User: The target is the ribonuclease P protein component from Pseudomonadota: MVDQKKDLPRHLSRKKKTRGLPKQAKLLKAADYQYVFDKAVRSSDACFTVLARVGSQDMARLGMAFSKKRVKLAVARNRLKRITRESFRLTENKFRADYVVLAGPQCVRASNRQLFQSLENHWQKLGKKCEKLS

The starting binder is a nanobody: QVQLQESGGGLVQAGGSLRLSCAASGNISSNPKYGWYRQAPGKERELVAGIFSDDGTVYADSVKGRFTISRDNAKNTVYLQMNSLKPEDTAVYYCAVLTPSPRDPDILDNYWGQGTQVTVSS

Computed backbone of the complex, before any changes:
Amino acid sequence: MVDQKKDLPRHLSRKKKTRGLPKQAKLLKAADYQYVFDKAVRSSDACFTVLARVGSQDMARLGMAFSKKRVKLAVARNRLKRITRESFRLTENKFRADYVVLAGPQCVRASNRQLFQSLENHWQKLGKKCEKLS
Amino acid sequence: QVQLQESGGGLVQAGGSLRLSCAASGNISSNPKYGWYRQAPGKERELVAGIFSDDGTVYADSVKGRFTISRDNAKNTVYLQMNSLKPEDTAVYYCAVLTPSPRDPDILDNYWGQGTQVTVSS
């Protein structure tokens, strides 16, 4: 019978947003980064390079590695971290993968709008790439 | 085809220092991602330190403050400076480089060196 399209509960609600990212959505230990380090798909532009690997968890997770060498000022690194966390949090339909965000050559000079647009494009592109591999 | 050669391992007393080097050759991306891994007998291989294309770094908790990863892109070489060595640091140390797959440049895979033994005596 084809009527097994019964579907997601309608209470899969975006209203369960927490303030900021919970600990479970963060890559914290070297072993978490090792998973992505061993095999990844990549999406790059002038603002960011993002690596992803289909995760073993029931949620998407975020890691960041903004270096002092590439992004010299602490205020600039904090700005990039803030924008990245916010974009990640607000994009609730991301493919469930582990993501690592790296600074691109123009990230410091880019506007906030450009940075958000870059990250949104990366989440979408990497989602498609991860889905094809899964 | 990527080739990796580790060097700098050996026997050292606890509290001592060693510097590992890994020279990469072949088709290496212009801004590669390197990792140093270690494997002790009977244990799984673990990432010790990683350095990303933007020089961002990650370290295992057990080595933070003691080990430093660095690189020289002109020489395609990655280094691991190991200070305040402990007997539990004894392992075979491997370098790896994450590089685009020939089949799909957006898929990245590790290539591995043969390893170098580090032995820390008490």

Where do they meet?

Expert: The target offers a hydrophobic patch around Tyr33, Phe37, Leu51 and Leu102, a basic loop carrying Lys69 and Arg70, and a strand at Ala40 to Arg42. The binder's CDR2 covers the patch and reaches the loop, CDR3 pairs with the strand, and framework residues touch the helix bearing target Phe37. Numbering is sequential along each chain and follows no antibody scheme.

All structures and outcomes here are computed predictions, with no assay behind them. Each variant builds on the best design so far, the reference, and is compared with it.

User: What does Ser53→Asp do in the binder's CDR2?

Expert: It ranks lower. Serine only grazes target Arg70 and Leu102, as does aspartate, which also brushes Thr49. The new charge gains no salt bridge, and neighbouring binder Asp54 stops packing against target Leu102, which may explain the drop.

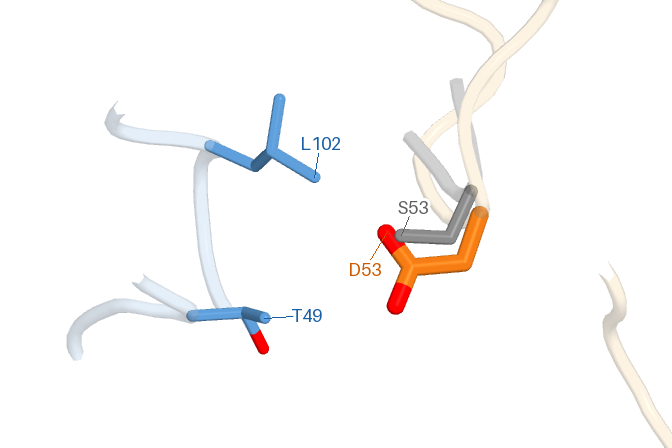
Ser53→Asp near target Thr49 and Leu102, with the old side chain gray, the new one orange and target residues blue. The close-ups each come from a single predicted structure, whose polar contacts are dashed; the text follows the consensus of the predictions, so the two can differ.

User: What about Val58→Ala in CDR2 with Leu108→Arg in CDR3?

Expert: This variant ranks far lower, with no reliably predicted pose. Val58 rests on target Ala30 and Tyr33, while Leu108 lies against target Ala40 and Arg42. Alanine offers less surface, and arginine could repel Arg42, but their effects cannot be separated.

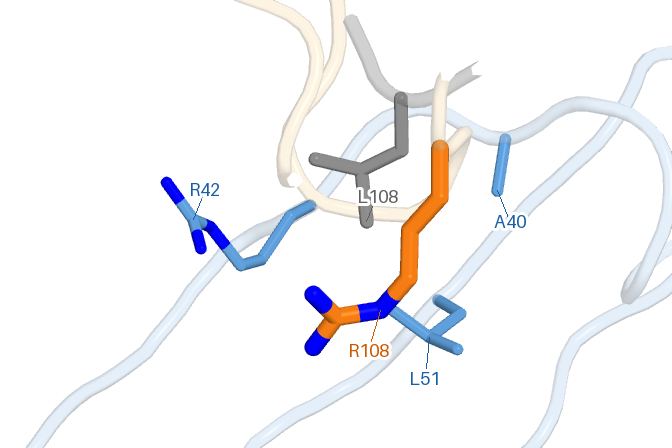
Leu108→Arg, overlaid on the reference pose, beside target Ala40, Arg42 and Leu51.

User: And Val58→Ala with Asn110→His in CDR3?

Expert: The pair falls far below the reference. Valine's packing on the target helix and asparagine's contact with target Asp38 are both at stake, and the new pose is uncertain. Val58→Ala is common to both pairs, which casts suspicion on it without isolating it.

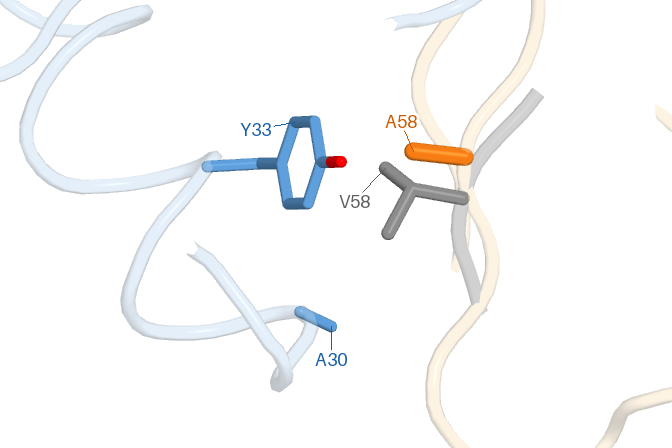
Val58→Ala beside target Ala30 and Tyr33.

User: How does Ile51→Arg in CDR2 fare?

Expert: It ranks much lower and cannot be placed with confidence. Isoleucine hardly reaches target Phe37, so the contacts do not explain this. A long, charged side chain might disturb the nanobody's own packing beneath CDR2.

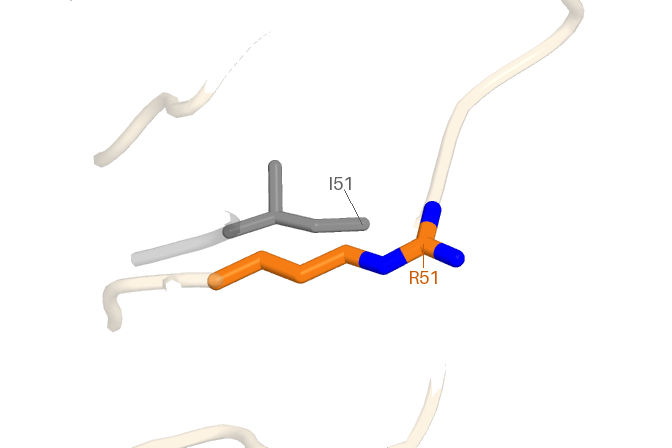
Ile51→Arg, with no target residue near enough to draw.

User: What happens with Leu108→Glu alone?

Expert: The ranking drops sharply, and no dependable pose emerges. Leu108 makes a backbone hydrogen bond with target Ala40 and packs against Ala40 and Arg42. Glutamate might seem a natural partner for arginine, but this strand pairing probably benefits more from leucine's nonpolar cover.

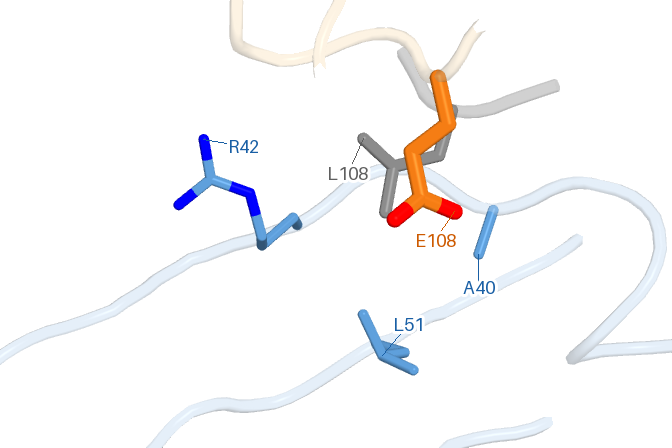
Leu108→Glu near target Ala40, Arg42 and Leu51.

User: And Asp54→Ala in CDR2?

Expert: That ranks far lower. Asp54 packs against target Arg70 and Leu102, and hydrogen-bonds to the Ala103 backbone and, through its own backbone, to Ser67. Alanine merely skims target Ser67, Lys69 and Arg70, while binder Phe52 loses target Leu51 and Val100. So short a side chain may leave CDR2 poorly seated.

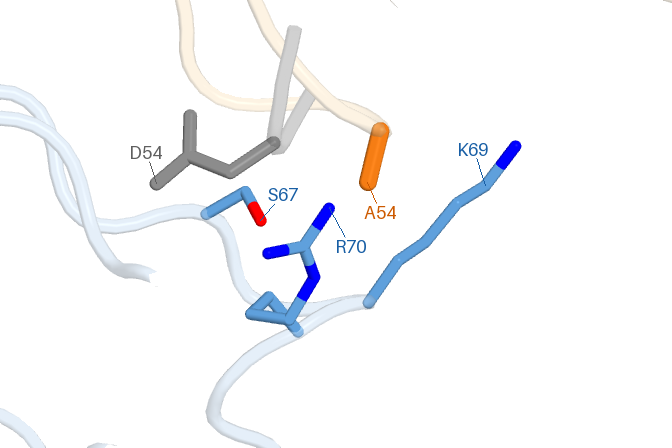
Asp54→Ala near target Ser67, Lys69 and Arg70, with the old binder overlaid on the new pose.

User: What does Phe52→Gly do in the same loop?

Expert: It lands far below the reference. The ring spans target Tyr33, Phe37, Leu51, Ala65, Val100 and Leu102. Glycine yields no trustworthy pose, presumably because it uncovers this hydrophobic patch and loosens the loop.

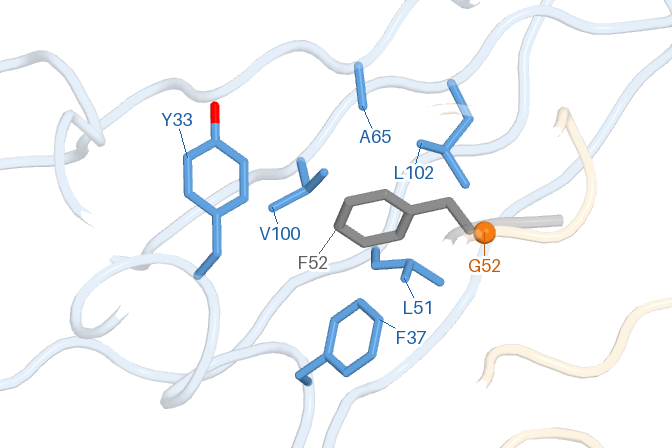
Phe52→Gly, overlaid on the reference pose, among target Tyr33, Phe37, Leu51 and Leu102.

User: How about Asp106→Trp in CDR3?

Expert: This ranks much lower, with the binder's placement unresolved. Asp106 forms a salt bridge with target Lys129 and a backbone hydrogen bond with target Arg42. Tryptophan removes the complementary charge and adds bulk, either of which could unsettle CDR3.

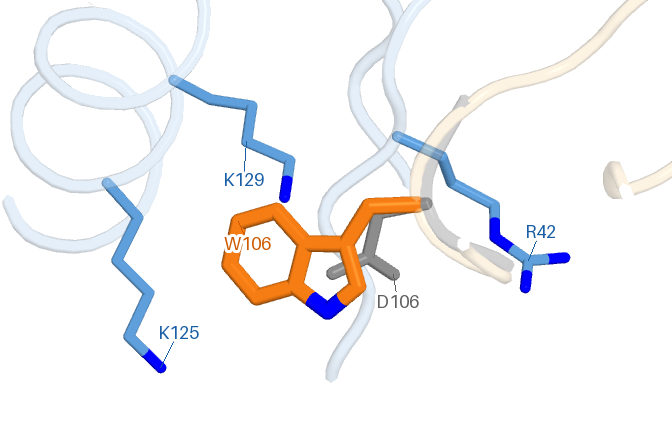
Asp106→Trp near target Arg42, Lys125 and Lys129.

User: And Asn110→Met?

Expert: It comes out lower. Both side chains lie against target Asp38, so the contacts show no clear cause. A polar amide may simply be a better neighbour for that carboxylate.

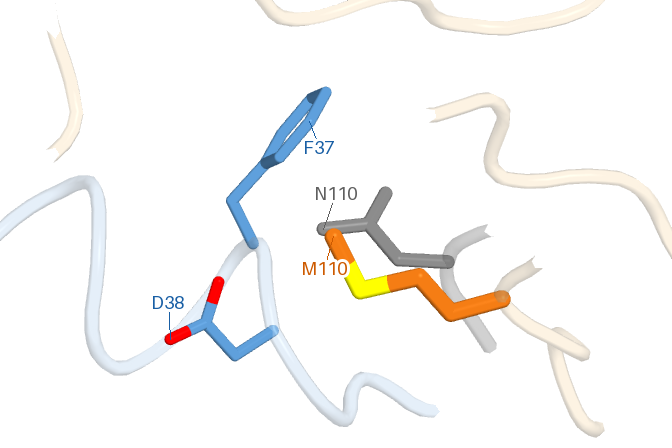
Asn110→Met beside target Phe37 and Asp38.

User: What about Phe52→Gln?

Expert: The variant ranks far lower and has no convincing pose. Unlike glycine, glutamine retains some bulk, but its polar tip is probably a poor replacement for a ring against target Phe37 and Leu102. The starting design is still the reference.

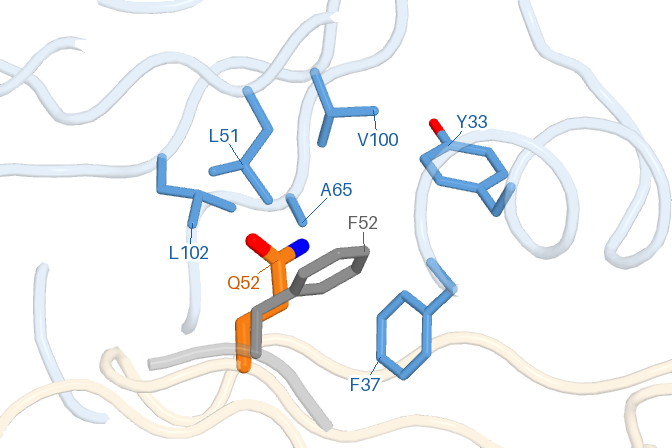
Phe52→Gln, overlaid on the reference pose, among target Tyr33, Phe37, Leu51 and Leu102.

User: How does Gly56→Tyr in CDR2 fare?

Expert: It ranks higher and becomes the reference. Glycine scarcely reaches target Ala65 and Ser67, whereas tyrosine lies along Ala65, Phe66 and Ser67. Binder Asp54 gives up its contacts with target Leu102 and Ala103, and binder Val58 loses target Ala30, but the ring's broad packing apparently outweighs those losses.

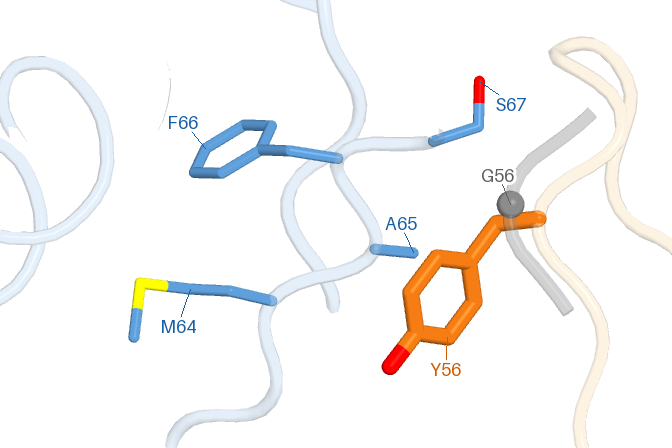
Gly56→Tyr beside target Met64, Ala65, Phe66 and Ser67.

User: With Tyr56 in place, what does Asp54→Phe do?

Expert: It lowers the ranking. The backbone hydrogen bond to target Ser67 persists, and packing shifts from Ser67 to Arg70. Binder Tyr56 and Asn110 gain hydrogen bonds to the target's Met64 backbone and Asp38, respectively, but binder Phe52 loses target Leu51. A rigid ring may fit this basic loop less well than aspartate.

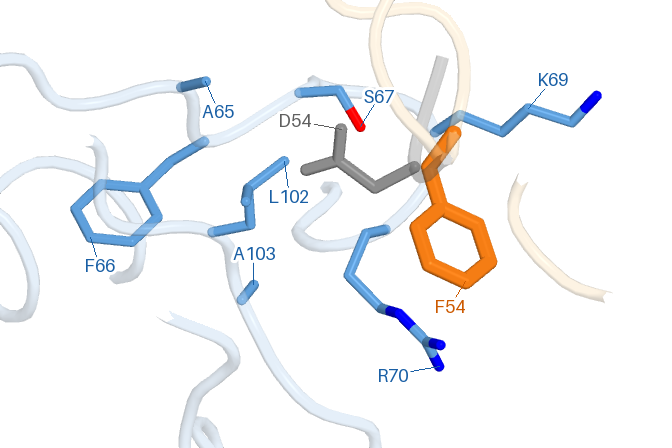
Asp54→Phe near target Ser67, Lys69, Arg70 and Leu102.

User: What about Tyr34→Arg in CDR1 with Phe52→Leu?

Expert: Together they rank higher, and both are carried forward. Tyr34 only brushes target Phe37, and arginine has no consistent target contact. Leucine keeps target Tyr33, Phe37, Ala65 and Leu102 while losing Leu51 and Val100, suggesting that a nonaromatic hydrophobe can serve here. Elsewhere, binder Asp55 gains a hydrogen bond to target Ser67, and binder Lys33 no longer sits near the like charge of target Arg42, though binder Tyr37 loses its bond to target Asp38. Neither substitution can be credited alone.

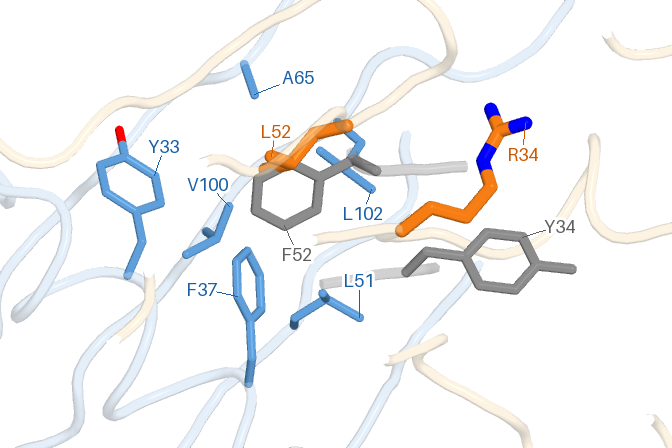
Phe52→Leu and Tyr34→Arg, with target Tyr33, Phe37, Ala65 and Leu102.

User: And Asp55→Thr in CDR2?

Expert: This ranks far lower. Aspartate hydrogen-bonds to target Ser67 and the backbone of Lys68 and Lys69, while threonine retains only the packing against Lys69. Binder Leu52 also loses target Leu102. A carboxylate seems well matched to this loop's hydrogen-bond donors and positive charge.

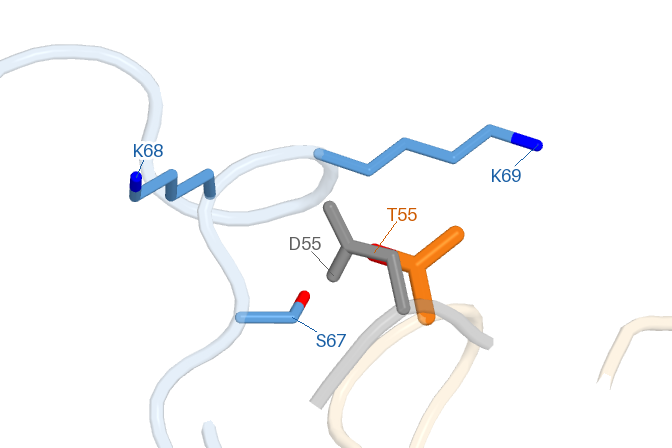
Asp55→Thr beside target Ser67, Lys68 and Lys69.

User: What happens with Leu108→Ser?

Expert: The ranking falls steeply, leaving no reliable pose. In the reference, leucine lies against target Arg42 and pairs its backbone with target Ala40. Serine has the same backbone groups, so, as with glutamate, losing the hydrophobic side chain is the likely cost.

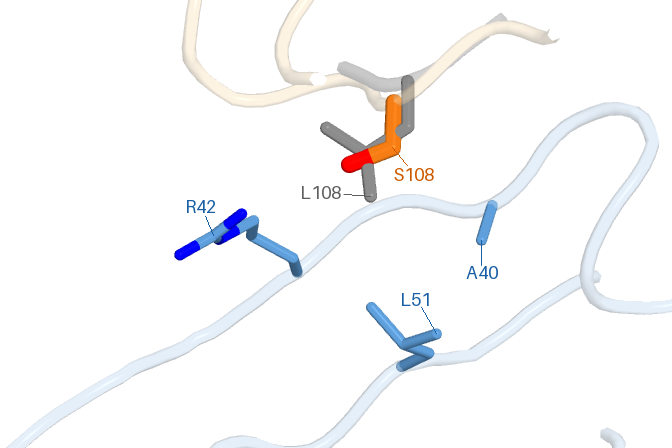
Leu108→Ser near target Ala40, Arg42 and Leu51.

User: How about Lys33→Met in CDR1?

Expert: The variant ranks higher and takes over as the reference. Both residues pack against target Phe37, but methionine brings no charge to the hydrophobic patch, a plausible advantage. Binder Asp54 regains contacts with target Ser67, Arg70 and Leu102, while binder Leu52 loses target Tyr33 and Ala65, so shifts in CDR2 may contribute too.

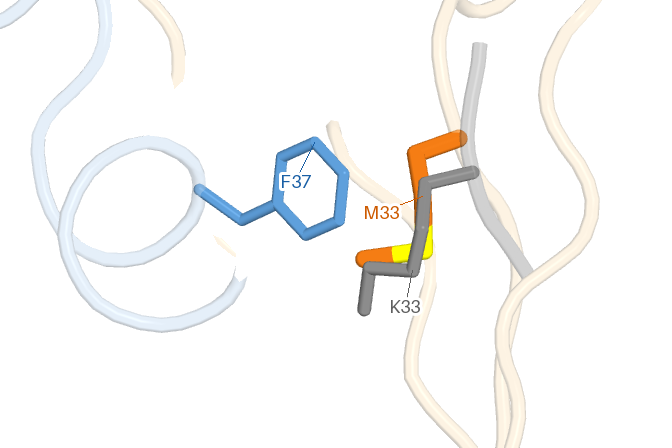
Lys33→Met beside target Phe37.

User: What do Leu52→Asp and Leu108→Phe do together?

Expert: They rank much lower, and the pose is uncertain. Aspartate puts a charge where leucine meets target Phe37 and Leu102, while phenylalanine may crowd target Ala40 and Arg42. Either or both could be responsible.

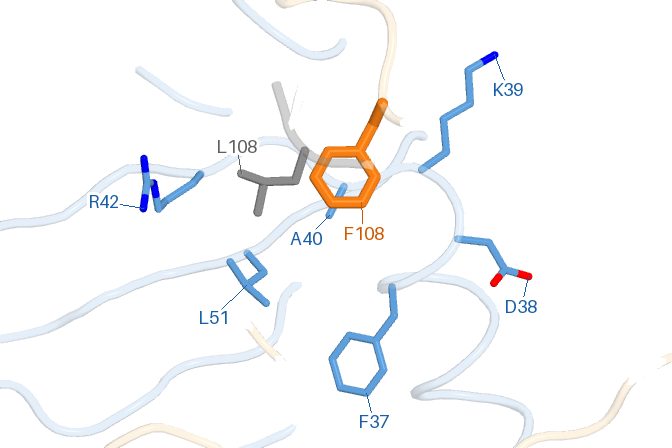
Leu108→Phe, overlaid on the reference pose, near target Phe37, Ala40, Arg42 and Leu51.

User: And Asp54→Met with Asp109→Tyr in CDR3?

Expert: The pair ranks about level with the reference, which stays. Methionine packs against target Lys69 and Arg70 but lacks aspartate's hydrogen bonds, and neither residue at binder position 109 has a lasting target contact. Binder Leu52 recovers target Tyr33 and Ala65, while binder Tyr56 loses target Phe66 and Ser67. The gains and losses may cancel.

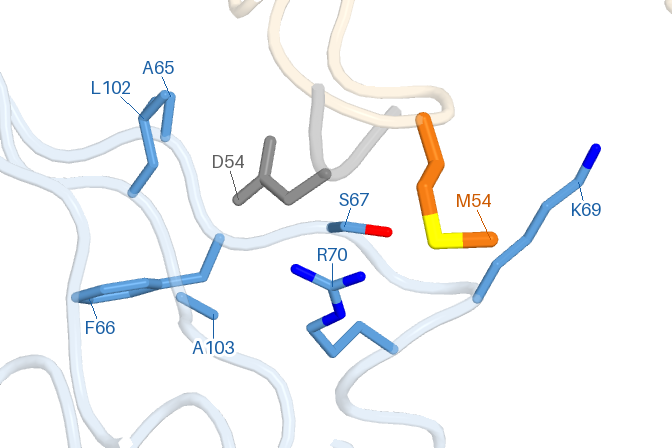
Asp54→Met near target Ser67, Lys69, Arg70 and Leu102.

User: Which design is best overall?

Expert: The one carrying Lys33→Met, Tyr34→Arg, Phe52→Leu and Gly56→Tyr, which ranks far higher than the start and has a confidently predicted interface: QVQLQESGGGLVQAGGSLRLSCAASGNISSNPMRGWYRQAPGKERELVAGILSDDYTVYADSVKGRFTISRDNAKNTVYLQMNSLKPEDTAVYYCAVLTPSPRDPDILDNYWGQGTQVTVSS

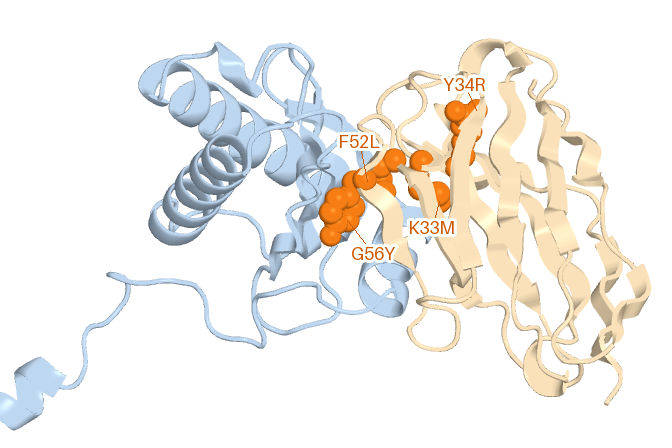
The final complex, with the target pale blue, the binder pale orange and side chains that differ from the start as orange spheres.

User: What does this target want from a binder?

Expert: The predictions favor hydrophobic cover for the patch around target Phe37 and Leu102: leucine or phenylalanine at binder position 52, and methionine over lysine at 33. Binder Tyr37, Leu47 and Val58 add packing along the target helix.

Along the target's Ala65 to Arg70 loop, they favor tyrosine at binder position 56 and aspartate at 55. At 54, aspartate outranks alanine and phenylalanine, although methionine holds level when paired with Asp109→Tyr, so the charge may not be essential.

In CDR3, they favor keeping the backbone pairing with target Ala40 and Arg42, with binder Leu108 supplying nonpolar packing and binder Asp106 forming salt bridges to target Arg42 and Lys129.

The binder changes they most clearly disfavor are glycine or a polar residue at 52, a polar or acidic residue at 108, alanine at 54, threonine at 55, tryptophan at 106 and arginine at 51, even though that position hardly meets the target.